Side-chain changes in a helical minibinder against a phage integrase domain

The starting design was a 94-residue minibinder that laid its third helix along a largely hydrophobic face of the target, with its second helix alongside. The target was a phage integrase central domain-containing protein from Orbaceae, possibly just one domain of it. All structures and binding effects described here were computed, not measured.

Target sequence: MSTFKKVATDWFKVKSSKGLIEITLKGIWNSLELHIFPYIGNSSIFKIKAKDFTKVMEPLRANGKLETIKRLCQRINEIMFML

Starting binder: SSEEIKKALEEALKLLKEAEKIVAGNPEAEEEIKELIKEGKKEFKKRMKESGNEQSIIFAINALKFAAQLAIYLAYLANDEKKKKKKKKKKKKK

Co-folded model of the target and the binder:
Amino acid sequence: MSTFKKVATDWFKVKSSKGLIEITLKGIWNSLELHIFPYIGNSSIFKIKAKDFTKVMEPLRANGKLETIKRLCQRINEIMFML
Amino acid sequence: SSEEIKKALEEALKLLKEAEKIVAGNPEAEEEIKELIKEGKKEFKKRMKESGNEQSIIFAINALKFAAQLAIYLAYLANDEKKKKKKKKKKKKK
């Protein structure tokens, strides 16, 4: 049973080992905790579709937070490829 | 089935190319979409070389399809933002 958050945790451990500074790592994780994990974190990674994420990111789109959406999509794609 | 897997792969690659086409003429978006496509193809090739059970292949195709669908989403967002900026410029001039 691999939830999105469990896979993201493993991804974050790998990401942390690549020499990024602590503020950047914290920002990455906090963005996932704020915008994604409350809605999708417990979902099975094998059942998640892109529509689930775009629906969750709609408030960000409505508020013009396009750079936040771009960065989240990059992280989400990296996480989906962890398995 | 093997035939369904091959068709799904072709659809995923077609969607990735469509996303790049949508952002043609938008340099910042093109760079982001190209990087996403490059990473998706690299990861897919790695999993195909590792030769796996059917589930590993299905997961790789689903991840590639997922990346393609997000790329299309980002491509449309980038173009909508570009259109909004052009509208603001026109409004200011008039």

In the middle of the interface, binder Phe66, Leu70, Tyr73 and Leu74 covered a surface that included target Ala50, Phe53, Thr54, Ile69, Cys73 and Ile76. At one end, binder Phe59, Ala63, Glu43 and Arg47 gathered around target Phe46, Phe81 and Leu83. At the other, binder Leu77 met target Arg61 and Ile69, and binder Glu32 formed a salt bridge with target Lys70. Each mutant was built on the best design so far, the baseline, and compared with it. All mutations were in the binder.

The first mutant, G40E with Y73T, was predicted to impair binding severely. It had no reliable docked structure. Binder Gly40 had grazed target Phe81, while Tyr73 had rested on target Thr54, Ile69 and Cys73. Glutamate may have crowded the first site, or threonine may have been too short for the second.

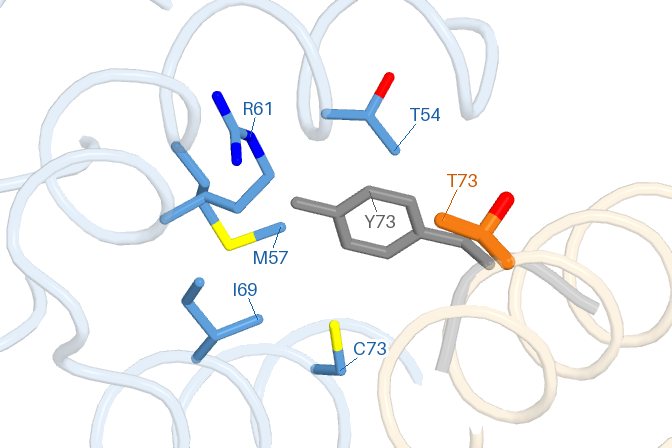
Y73T laid onto the baseline pose near target Thr54, Ile69 and Cys73, with the old side chain gray, the new one orange and target residues blue. Dashes in these pictures mark polar contacts in a single prediction; some don't hold up in repeat predictions, and the text doesn't count them.

L70F with Y73N was also predicted to impair binding greatly, leaving the binder's placement uncertain. Binder Leu70 had sat against target Ala50 and Cys73, where a rigid ring might not fit, and asparagine offered much less nonpolar surface than Tyr73. Either could have been responsible.

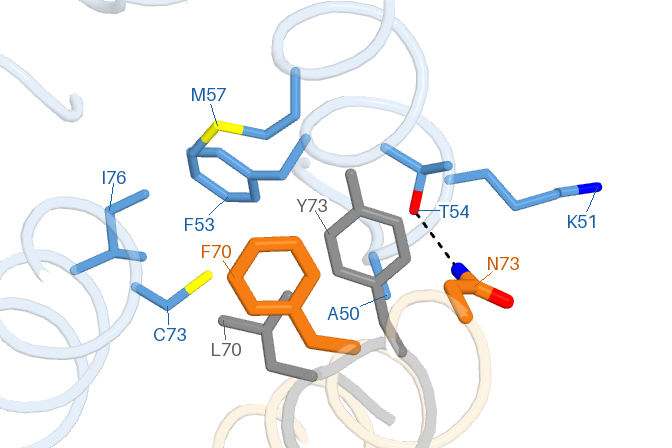
L70F and Y73N with target residues including Ala50, Phe53, Thr54 and Cys73.

Combining L64Y and E81Q impaired predicted binding. Binder Leu64 had only brushed target Phe81, and tyrosine found no lasting contact there. Binder Gln81 leaned on target Leu66 just as the glutamate had, so these small differences did not clearly explain the loss.

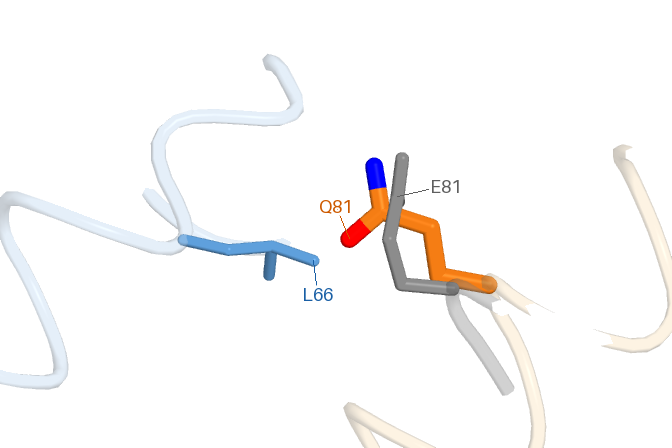
E81Q beside target Leu66.

For F59L with Y73F, the prediction was impaired binding. Binder Leu59 kept target Phe46 but no longer reached Leu83, and Phe73 kept target Thr54 and Ile69 but lost Cys73. A new salt bridge from binder Asp80 to target Arg61 apparently did not make up for the thinner packing.

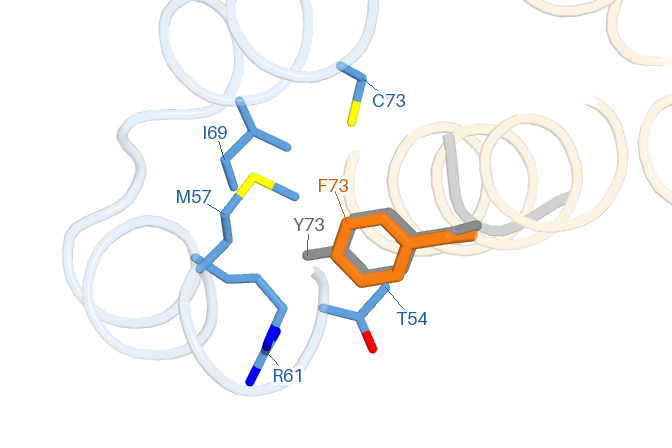
Y73F with target Thr54, Met57, Arg61, Ile69 and Cys73.

L70Q alone was predicted to impair binding drastically, and no dependable complex emerged. Glutamine put a polar amide where leucine had covered target Ala50 and Cys73. Burying an amide without hydrogen-bond partners is costly, which suggested that this central position needed a hydrophobic side chain.

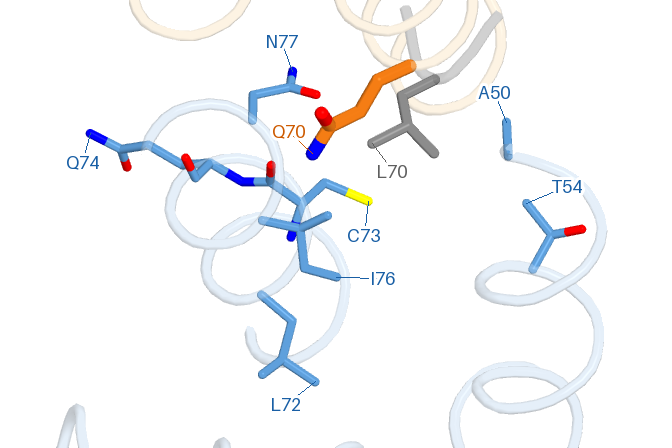
L70Q laid onto the baseline pose near target Ala50, Cys73 and Ile76.

L64F left predicted binding essentially unchanged. The ring skimmed target Phe81 as the leucine had, consistent with a position on the fringe. Elsewhere, binder Glu28 gained a salt bridge to target Lys70, and binder Glu39 was no longer close to the like-charged target Glu78. However, binder Arg47 lost its packing against target Leu83, and binder Tyr73 lost target Cys73.

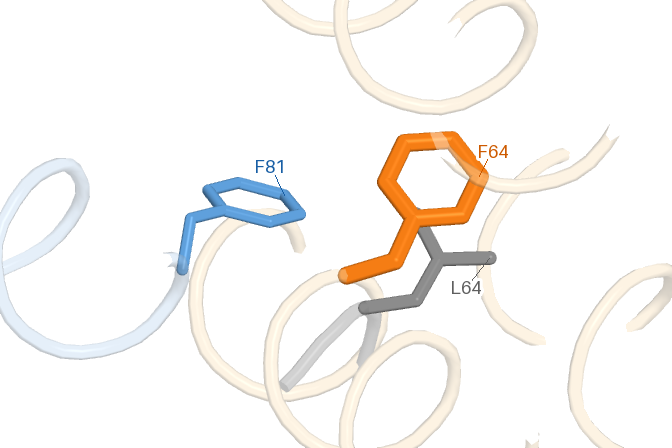
L64F beside target Phe81.

E32K with E39D was predicted to impair binding heavily, with no trustworthy pose. Binder Glu32 had paired with target Lys70 despite lying near target Glu67, and lysine would turn that salt bridge into a repulsion. This was a plausible cause, although E39D, which shortened an acidic side chain near target Glu78, could have contributed.

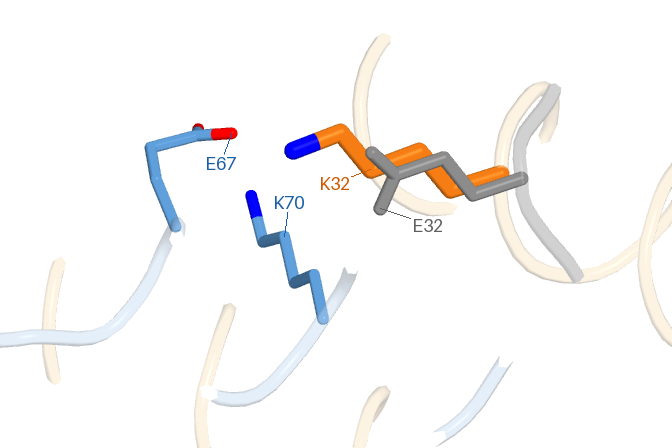
E32K laid onto the baseline pose beside target Glu67 and Lys70.

Predicted binding stayed about level with E43K and F59L. Binder Lys43 lay against target Phe81 as glutamate had, since both have a hydrocarbon stem that can rest on a ring. Leu59 again lost target Leu83, while binder Gln55 picked up target Phe46, and the close approach of binder Glu39 to target Glu78 disappeared. Small gains and losses may have cancelled.

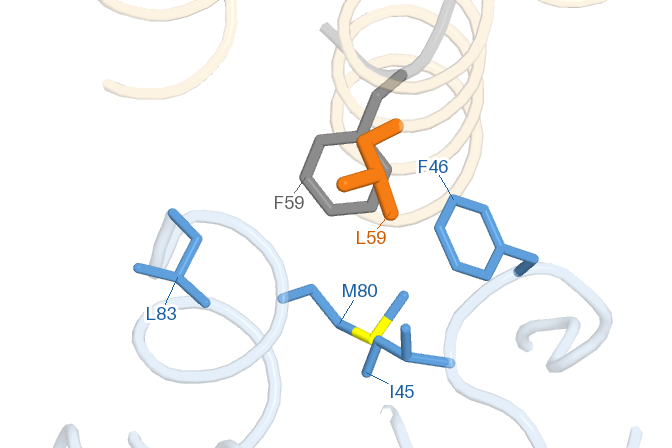
F59L with target Ile45, Phe46, Met80 and Leu83.

A large impairment of binding was predicted for E32R with Y73W. This mutant could not be placed on the target with any certainty. Arginine again set a positive charge where glutamate had paired with target Lys70, and tryptophan may have been too broad for the space by target Thr54, Ile69 and Cys73. Their effects could not be separated.

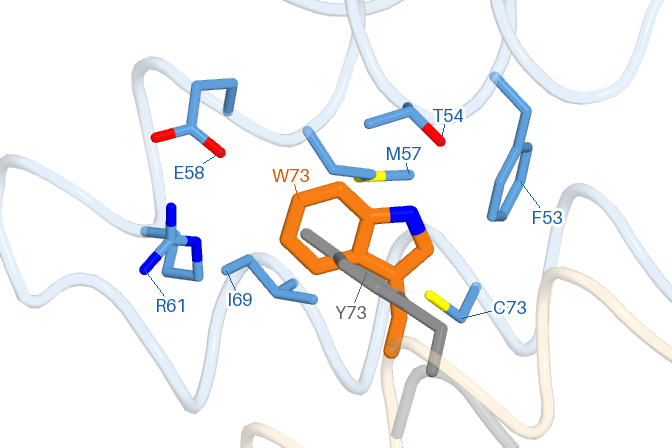
Y73W with target residues including Thr54, Met57, Ile69 and Cys73.

F59L with L77N was predicted to impair binding. Binder Leu59 now made only glancing contact with target Phe46, and Asn77 kept target Arg61 but gave up Ile69, a poor partner for a short polar side chain. Binder Tyr73 also lost target Cys73, and binder Glu81 lost target Leu66, suggesting that this end of the helix had loosened.

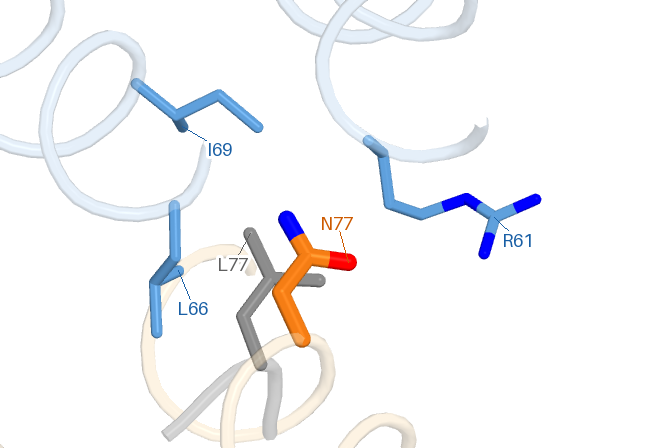
L77N with target Arg61, Leu66 and Ile69.

F59Y with L64M made no appreciable difference to predicted binding. Binder Tyr59 retained target Phe46 and Leu83, added packing against Met80, and hydrogen-bonded to the Met80 backbone. Met64, like leucine, stayed at the edge of target Phe81. The contacts did not show why the extra interactions brought no gain.

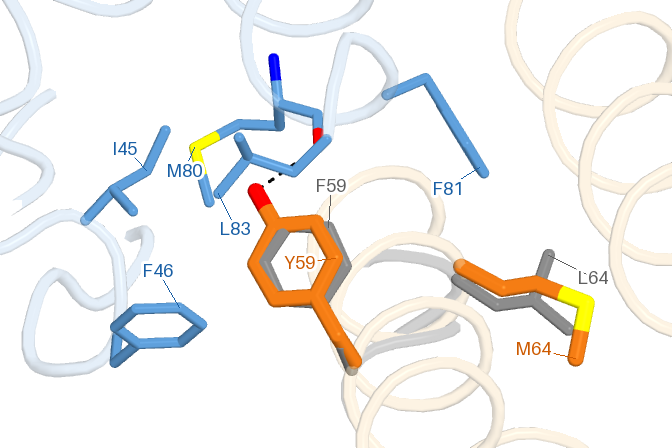
F59Y and L64M with target Phe46, Met80, Phe81 and Leu83.

The pair A63L and Y73Q was predicted to impair binding sharply and gave no credible binding arrangement. Binder Ala63 had fitted against target Phe81, perhaps with no room for leucine. Glutamine also removed the ring that had covered target Thr54, Ile69 and Cys73, so either site could have been the problem.

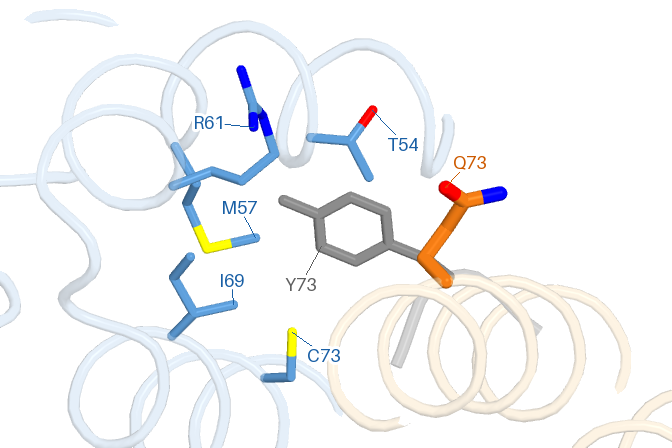
Y73Q laid onto the baseline pose near target Thr54, Ile69 and Cys73.

R47M with E81D impaired binding in the prediction. Binder Arg47 had hydrogen-bonded to the backbone of target Phe81 and Leu83 and lain against Leu83. Methionine, whose side chain cannot donate such bonds, only rested on Phe81. Binder Asp81 still touched target Leu66, making the lost hydrogen bonds the likelier explanation.

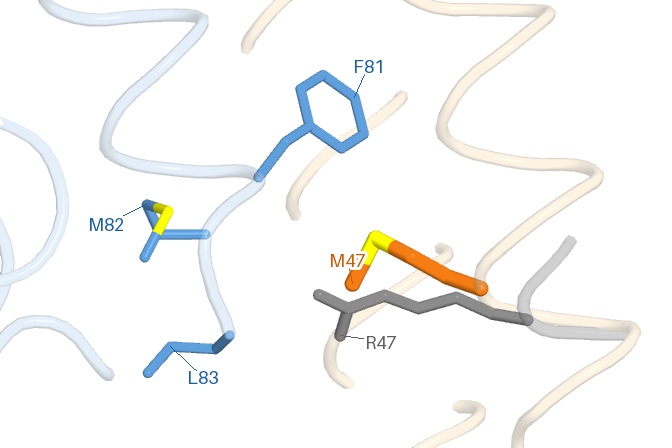
R47M with target Phe81, Met82 and Leu83.

F59Y on its own was predicted to improve binding and became the baseline. Tyrosine preserved the contacts with target Phe46 and Leu83 that leucine had not fully maintained, and its hydroxyl may have suited this edge of the interface. Still, no steady hydrogen bond to target Met80 appeared here, and binder Tyr73 lost target Cys73, so the contacts did not account for the gain.

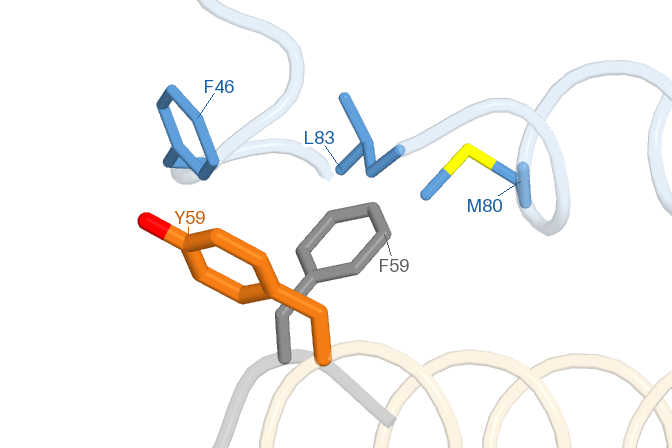
F59Y with target Phe46, Met80 and Leu83.

Adding G40S and F66L improved predicted binding, and both were carried forward. Binder Ser40 lightly touched target Asn77 as well as Phe81. Leu66 kept target Ala50, Phe53 and Met80 but dropped Lys49 and Ile76. Meanwhile, binder Arg47 gained packing against target Phe81, and Tyr59 settled against target Met80 and hydrogen-bonded to its backbone. The smaller leucine may have let the helix seat better, and serine is more helix-friendly than glycine, but neither was tested alone.

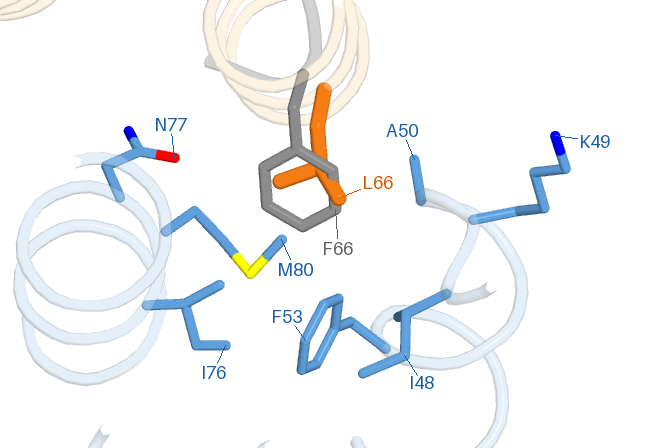
F66L with target residues including Ala50, Phe53, Ile76 and Met80.

E43R with A67I was predicted to improve binding further, and both were kept. Binder Arg43 lay across target Glu78 and Phe81, putting a positive charge beside an acidic residue, though without a salt bridge. Ile67 pressed against target Ile76 and Asn77, where alanine had only grazed Asn77 and Phe81. Binder Ser40 now hydrogen-bonded to target Asn77, Leu36 rested against it, and Glu32 regained packing with target Lys70, while binder Ala63 and Leu66 lost target Met80. Better filling around Asn77 and a better charge match could both have helped.

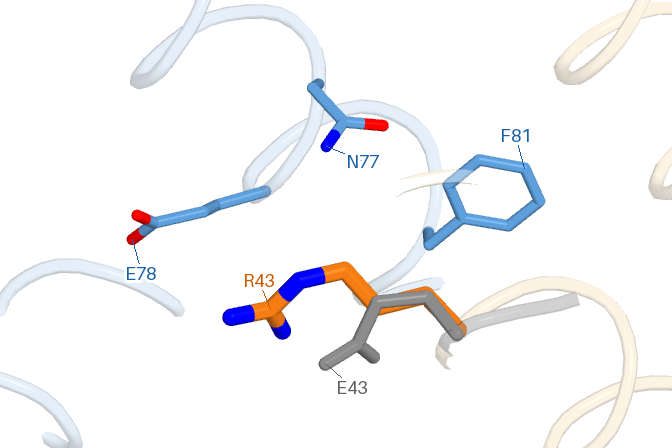
E43R with target Asn77, Glu78 and Phe81.

The best design overall carried G40S, E43R, F59Y, F66L and A67I. It was predicted to bind far better than the starting design, and its interface was modelled with confidence.

Final binder: SSEEIKKALEEALKLLKEAEKIVAGNPEAEEEIKELIKESKKRFKKRMKESGNEQSIIYAINALKLIAQLAIYLAYLANDEKKKKKKKKKKKKK

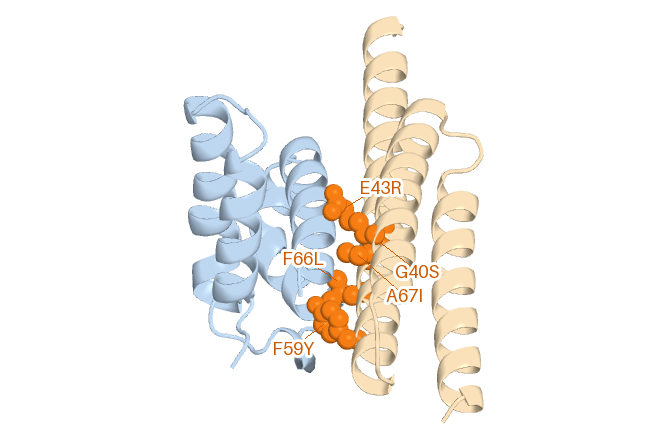
The final complex, with the target pale blue, the binder pale orange and the side chains that differ from the start as orange spheres.

For this target, the predictions favored a hydrophobic stripe along the binder's third helix, with Leu66, Ile67, Leu70, Leu74 and Leu77 covering the surface around target Ala50, Phe53, Ile69, Cys73 and Ile76. Binder position 59 did best as tyrosine against target Phe46, Met80 and Leu83. Around target Asn77, Glu78 and Phe81, the favored binder combination was a small hydrogen-bonding Ser40, a long positive Arg43, a compact Ala63 and an Arg47 able to reach the target backbone. Binder position 32 appeared to need a negative charge facing target Lys70, while position 64 offered little.

The clearest thing the predictions argued against was a polar side chain at binder position 70. They also discouraged a positive charge at 32, a short polar residue at 77, removal of Arg47's hydrogen bonding, and any of the tested replacements for Tyr73, although those warnings all came from paired mutations.